Side-chain recognition between a minibinder and TsaE

The target is the bacterial tRNA threonylcarbamoyladenosine biosynthesis protein TsaE.

Target sequence: MNTSSALPSDPNRRTVETHTADQTIELGRTIGRRLNQRLVLFLYGDLGSGKTAFAQGLARGLGVPDSIAITSPTYTLVNEYPGRLLFCHVDLYRLSEPVDPDEIGLIEIFDQPGIVAVEWPERLHPSDHPPRRLDFFFSPTGDNSRSIRVIAYGLDLADLLKDIPI

Starting binder sequence: MTKEEKRKILREAFGDHYDEGTKRLSKVLSEEEIEKFLDEVVPFAYAGNLGIRVFKRNVEIRERIAKKKQ

Here is the predicted structure of the unmutated complex.
Amino acid sequence: MNTSSALPSDPNRRTVETHTADQTIELGRTIGRRLNQRLVLFLYGDLGSGKTAFAQGLARGLGVPDSIAITSPTYTLVNEYPGRLLFCHVDLYRLSEPVDPDEIGLIEIFDQPGIVAVEWPERLHPSDHPPRRLDFFFSPTGDNSRSIRVIAYGLDLADLLKDIPI
Amino acid sequence: MTKEEKRKILREAFGDHYDEGTKRLSKVLSEEEIEKFLDEVVPFAYAGNLGIRVFKRNVEIRERIAKKKQ
């Protein structure tokens, strides 16, 4: 396998490189514009890794009005935003693992129409992971550079990530 | 924004739901925690009924978590 063997046609997995915060936001925006049905996105990564920037872009791509600031809901836990699809932003950072999903209504949130972005999903026991989801792993590679590994469960990445030139 | 400006904005936006919600939060959160909660709700002050629903839902969630810890 040569050094360019990371095939763009892998239906379940892809790595995207970004070099600025704006590119990480734009990745989220592109995905948000392309989503057309219910989906849960798990966002893994440490503080400052780009999860919130990605979520901000995702919200704009879904049509959330610019007048509504997108911030991580570390104390509110779940923020819902109006858009072309309903957007739920969830942050489990402050909760003790394993999180009981019934206490914050996650089962209902995962099953409703709309898009759900979950920060700190490692607080959940794996048995509570939705079988159809995307996992994003944000790894810093420089001051504003990121390596973002995307893994799909129960869906194909090809159309969603097509022609992303990052 | 000052604490007073924030609370005025939220009370104007949420009306009686603000008073009811903050009273319920005071039973389960410290004053410092309430102020941080309210900081995260400010973006919804201009979202009409959606903003009120977000506030009420999050108050309920905080109560559920506190009940489990007891």

All structures and outcomes described here are computed, and none has been checked by experiment.

Trial 1. The edit E40K, in helix 3 of the starting binder, is predicted to diminish binding sharply. The glutamate lies against the target loop at P73, T74 and Y75, hydrogen bonding to the backbone of T74, Y75 and T76 and to both threonine side chains. Lysine keeps only a contact with target Y75. A carboxylate can accept hydrogen bonds from backbone amides and hydroxyls, whereas a charged lysine can only donate them, which probably explains the loss. The starting design remains the current lead.

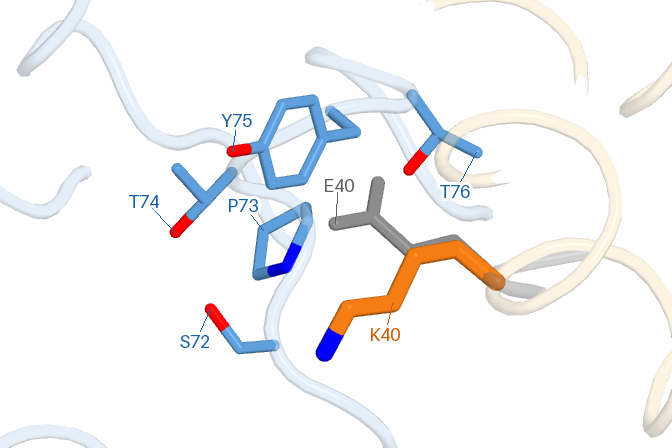
Binder edit E40K beside target residues S72 to T76, with the old side chain in gray, the new one in orange and the target's residues in blue. In every panel, a dashed line is a polar contact in that particular model; the discussion ignores those that don't recur across predictions.

Trial 2. R64L, in helix 4, is predicted to diminish binding. The arginine hydrogen bonds to the backbone of target D102 and rests against E103, while leucine only grazes target E103 and I104. Small gains elsewhere do not compensate, suggesting that this acidic patch prefers a long, positively charged donor.

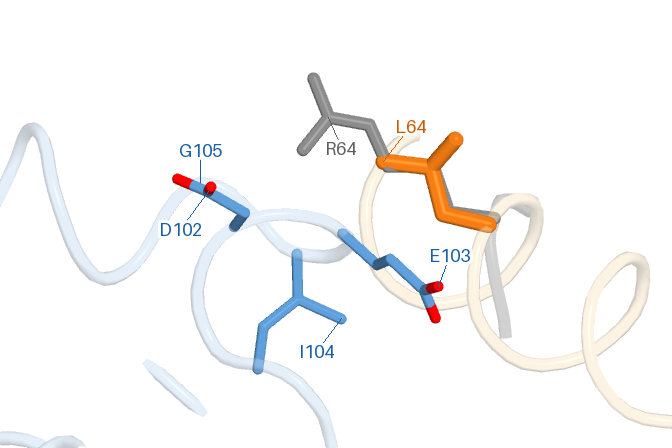
Binder edit R64L near target D102, E103, I104 and G105.

Trial 3. With E40L, the prediction is diminished binding. Leucine touches target T76 but can form none of the glutamate's hydrogen bonds. The binder shifts, its K36 and F37 losing their hold on the target loop while its P43 meets target I68 and P82. The glutamate's polar network may therefore help set the position of helix 3.

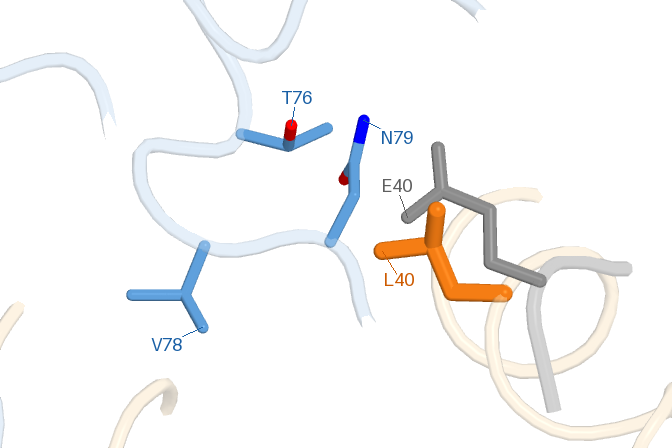
Binder edit E40L with target T76, V78 and N79, the old binder superimposed on the new pose.

Trial 4. I65W, in helix 4, is expected to diminish binding. Isoleucine contacts target I104, and the indole reaches target L77, R94 and L95 instead. Contacts also change along helix 3, where binder K36 gains a hydrogen bond to target Y75, but binder F37 loses that tyrosine and binder E40 loses its bond to the target T74 side chain. The large ring may fit only at a cost to the rest of the interface.

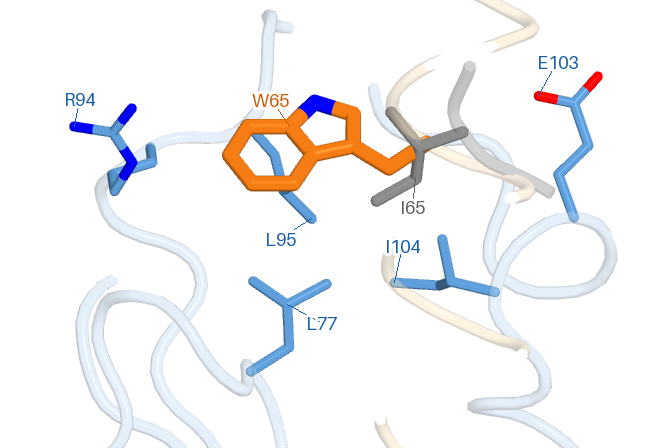
Binder edit I65W among target L77, R94, L95, E103 and I104.

Trial 5. E40F is predicted to diminish binding severely. The binder cannot be placed reliably on the target, so there are no new contacts to interpret. A plausible cause is that phenylalanine removes the hydrogen bond acceptors and adds a rigid ring beside a polar loop.

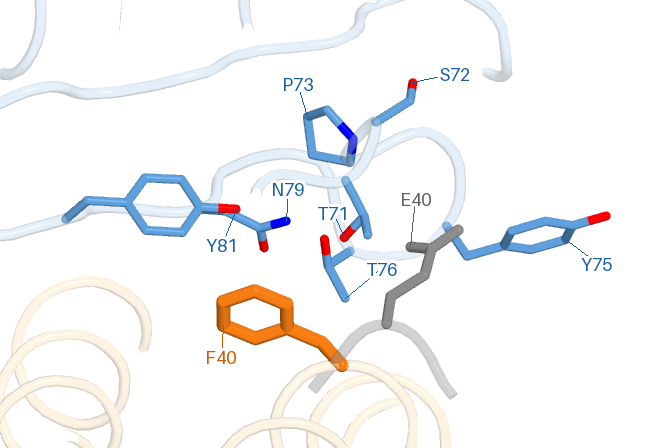
Binder edit E40F with target residues including T71, P73, Y75, T76 and Y81.

Trial 6. The edit E40A diminishes predicted binding. Alanine only brushes target T71 and T76, and the glutamate's hydrogen bonds vanish, as does the contact of binder F37 with target Y75. Since a methyl group is unlikely to crowd the loop, the result suggests that the glutamate's own interactions are valuable.

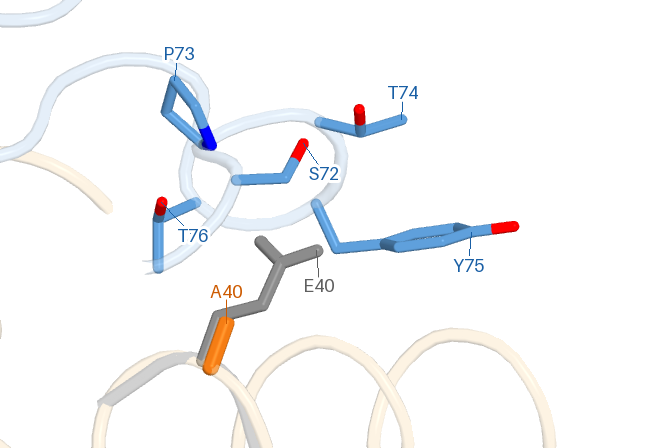
Binder edit E40A beside the target loop from S72 to T76.

Trial 7. I61Y, in helix 4, is predicted to diminish binding. Isoleucine sits against the nonpolar target residues V78 and I104. Tyrosine keeps V78 but exchanges I104 for I109, and binder E40 loses its bond to the target T74 side chain. This site seems better matched to a compact aliphatic group than to a long ring with a polar tip.

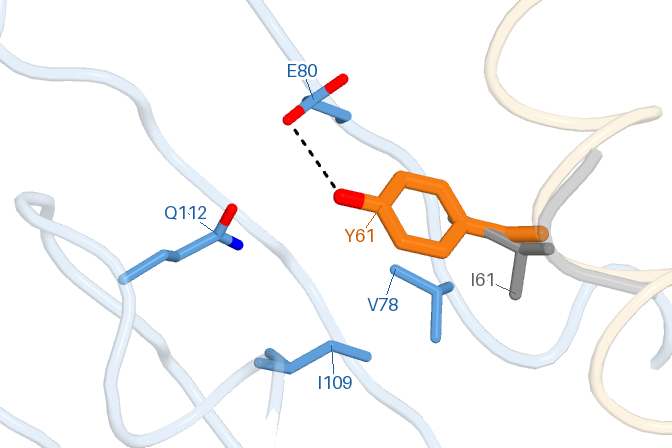
Binder edit I61Y with target V78, E80, I109 and Q112, the old binder overlaid on the new pose.

Trial 8. Making the edit F44K in helix 3 is predicted to diminish binding. Both side chains lie against target N79 and Y81, and lysine even adds a hydrogen bond to Y81. The phenyl ring probably covers this strand surface better, and the new bond may not repay the cost of drawing a charged group partly out of water.

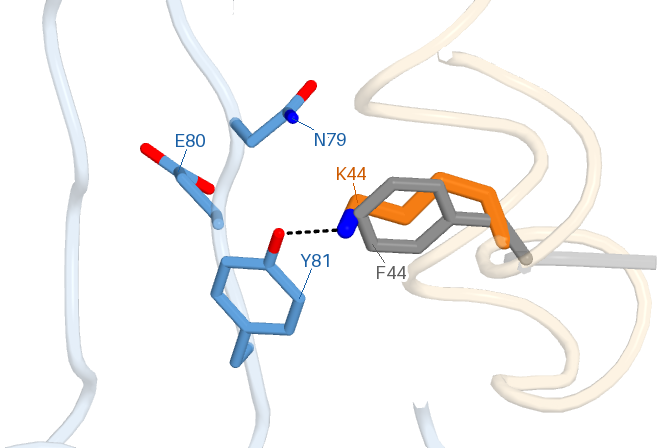
Binder edit F44K next to target N79, E80 and Y81.

Trial 9. I65V leaves predicted binding essentially unchanged. The contact with target I104 fades to light touches on L77, L95 and I104, while binder I61 picks up target L77. Position 65 apparently tolerates a small trim better than the bulk of tryptophan. The starting design is still the current lead.

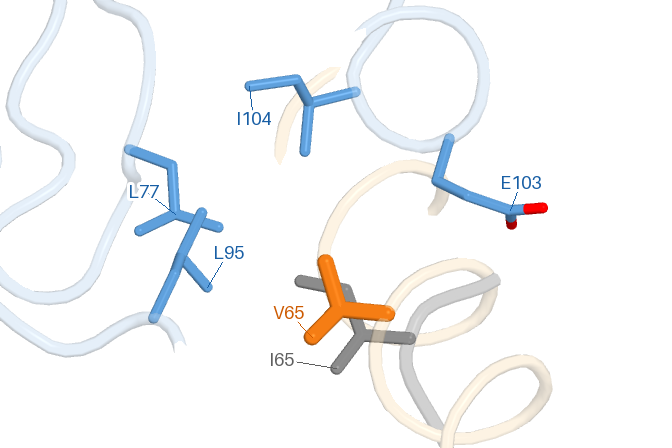
Binder edit I65V among target L77, L95, E103 and I104.

Trial 10. N58S, in helix 4, is predicted to boost binding. Asparagine contacts target T76 and hydrogen bonds to the backbone of V78. Serine preserves both interactions and adds a bond to the T76 backbone. Its short side chain, with a hydroxyl that can both donate and accept, plausibly fits more closely against the target's main chain. N58S is carried forward in the current lead.

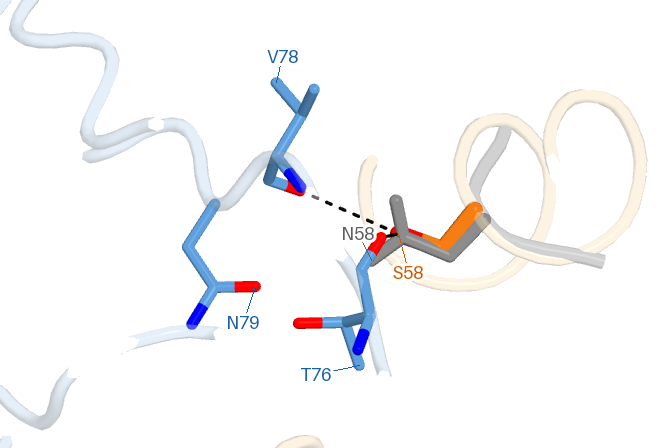
Binder edit N58S beside target T76, V78 and N79.

Trial 11. For K36L, in helix 3, binding is predicted to diminish. Lysine and leucine both lean on target Y75, and the only other change is a new contact between binder R57 and target V78. The contacts do not explain the decline, and the current lead keeps its lysine.

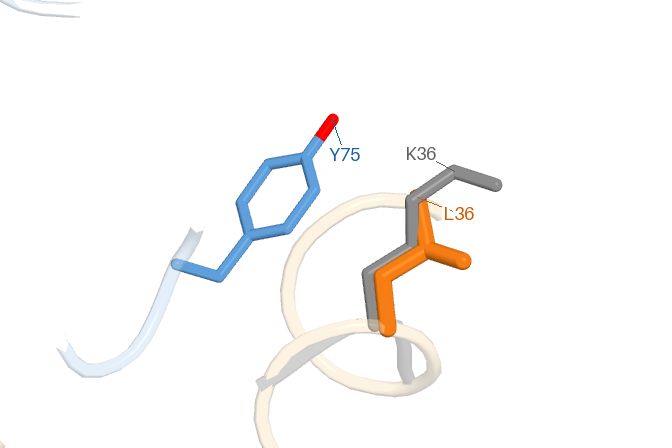
Binder edit K36L next to target Y75.

Trial 12. Together, the helix 3 edits V41M+A47L are predicted to boost binding. Binder V41 scarcely reaches target T76, and binder A47 scarcely reaches target I68. Methionine and leucine make full contact with those respective partners, so the longer nonpolar chains probably fill gaps at the interface. Neither edit can be credited separately, and both join N58S in the current lead.

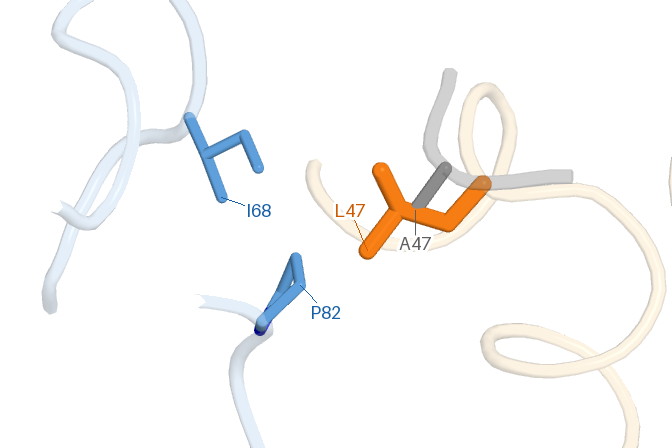
Binder edit A47L with target I68 and P82.

Trial 13. E33P makes no appreciable difference to predicted binding. Proline contacts target Y75, as the glutamate does. Although proline often disrupts helices, this position lies early in helix 3, where its constrained backbone may be easier to accommodate. The edit is not retained.

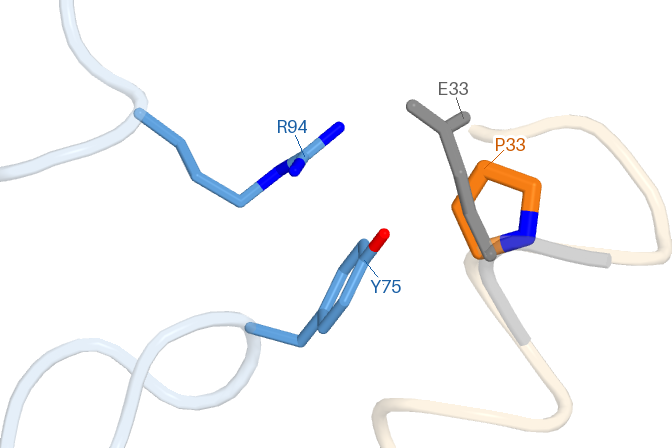
Binder edit E33P near target Y75 and R94.

Trial 14. K36F+E40S is predicted to diminish binding greatly. Phenylalanine maintains the contact with target Y75, but serine only skims target Y75 and T76 and makes none of the glutamate's hydrogen bonds. Binder E33 and F37 also lose their contacts with that loop. The earlier edits at position 40 make serine the likely culprit, although a contribution from K36F cannot be excluded.

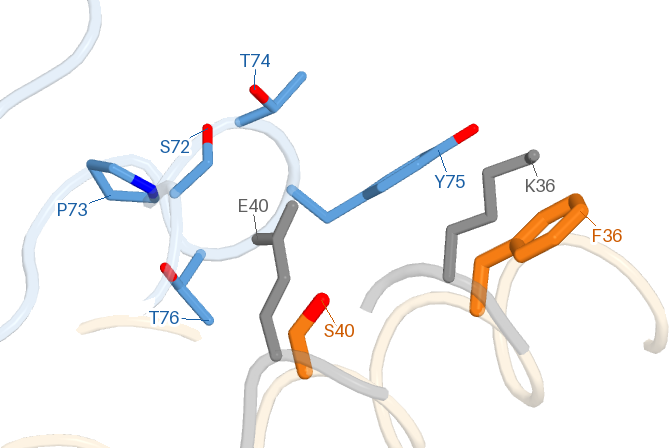
Binder edits K36F+E40S along target residues S72 to T76.

Trial 15. The helix 4 edit R62Y is predicted to boost binding. Like arginine, tyrosine hydrogen bonds to the backbone of target Y75 and contacts L77. It also rests against target Y75 and hydrogen bonds to target R94, which now forms a salt bridge with binder E33. Replacing a positive charge near R94 with a polar aromatic group plausibly outweighs the losses elsewhere, which include the bonds from binder E40 to the target T74 side chain and from binder S58 to the target V78 backbone. R62Y enters the current lead.

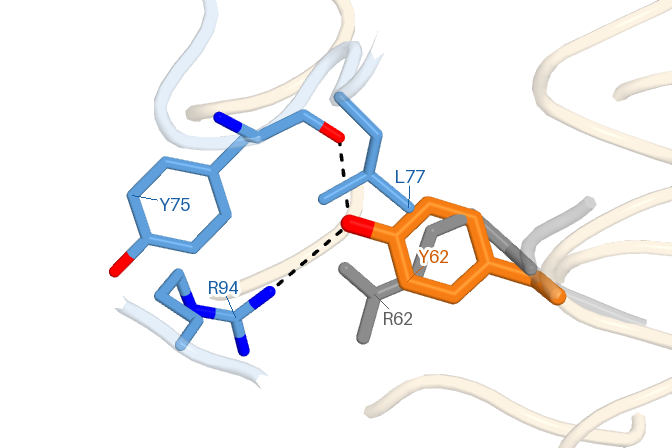
Binder edit R62Y among target Y75, L77 and R94.

Trial 16. With E40N+M41F, binding is predicted to diminish steeply. Asparagine gives up the network with target P73 to T76 for a contact and a backbone hydrogen bond with target T71. Phenylalanine touches target T76, as methionine does, but binder S58 no longer rests against that residue. The shorter, neutral amide is probably a poor substitute for glutamate, though the effects of the two edits cannot be separated.

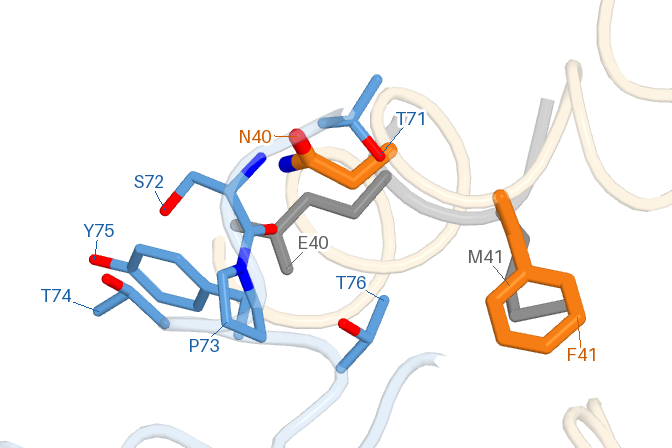
Binder edits E40N+M41F beside target residues T71 to T76.

Trial 17. Y62V is expected to diminish binding. Valine retains the contact with target L77 but loses the contact with Y75 and the hydrogen bonds to the Y75 backbone and R94. Binder S58 regains its bond to target V78, without making up the difference. A small hydrophobic group thus appears to do only part of the tyrosine's work, and the current lead stands.

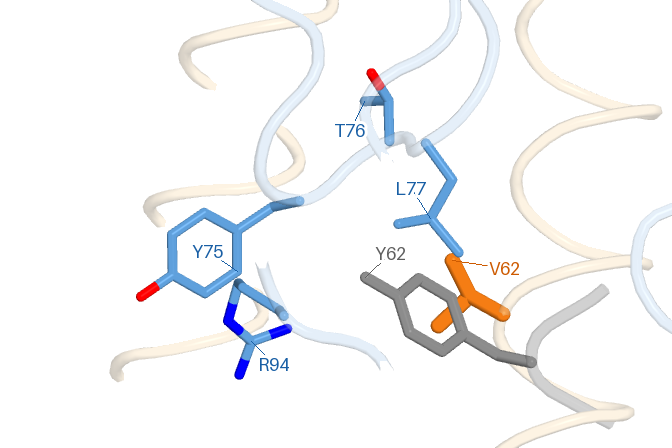
Binder edit Y62V with target Y75, T76, L77 and R94.

The best design overall comes from trial 15 and carries V41M+A47L+N58S+R62Y. Its interface is modelled with confidence, and the combined edits are predicted to boost binding greatly over the starting design.

Final binder sequence: MTKEEKRKILREAFGDHYDEGTKRLSKVLSEEEIEKFLDEMVPFAYLGNLGIRVFKRSVEIYERIAKKKQ

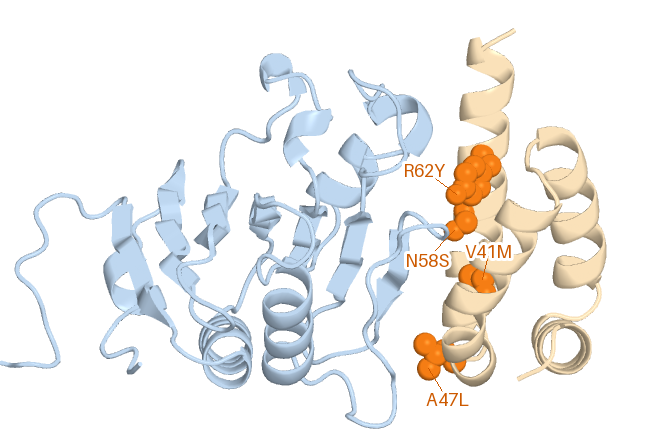
The whole final complex, with the target in pale blue, the binder in pale orange and the side chains that differ from the start as orange spheres.

The predictions favor a binder that meets the target stretch from P73 to V78 with well-placed hydrogen bonding groups. The clearest preference is for glutamate at binder position 40, where it engages the loop backbone and the T76 side chain. From helix 4, a small serine at 58 reaches the target's main chain, and a tyrosine at 62 links target Y75, L77 and R94.

Around this polar center, the predictions favor nonpolar side chains of matching size: phenylalanine at binder position 44 against target N79 and Y81, isoleucine at 61 against target I104, and methionine at 41 with leucine at 47, tested as a pair, against target T76 and I68. Arginine is preferred to leucine at binder position 64, beside the target's acidic D102 and E103. Lysine is likewise preferred to leucine at binder position 36, for reasons that remain unclear.

The change to avoid above all is replacing binder E40, since every design lacking it is predicted to bind less well. Also disfavored are tyrosine at binder position 61, tryptophan at 65, lysine at 44 and valine at 62, while proline at 33 and valine at 65 are tolerated without predicted benefit in the designs where they appear.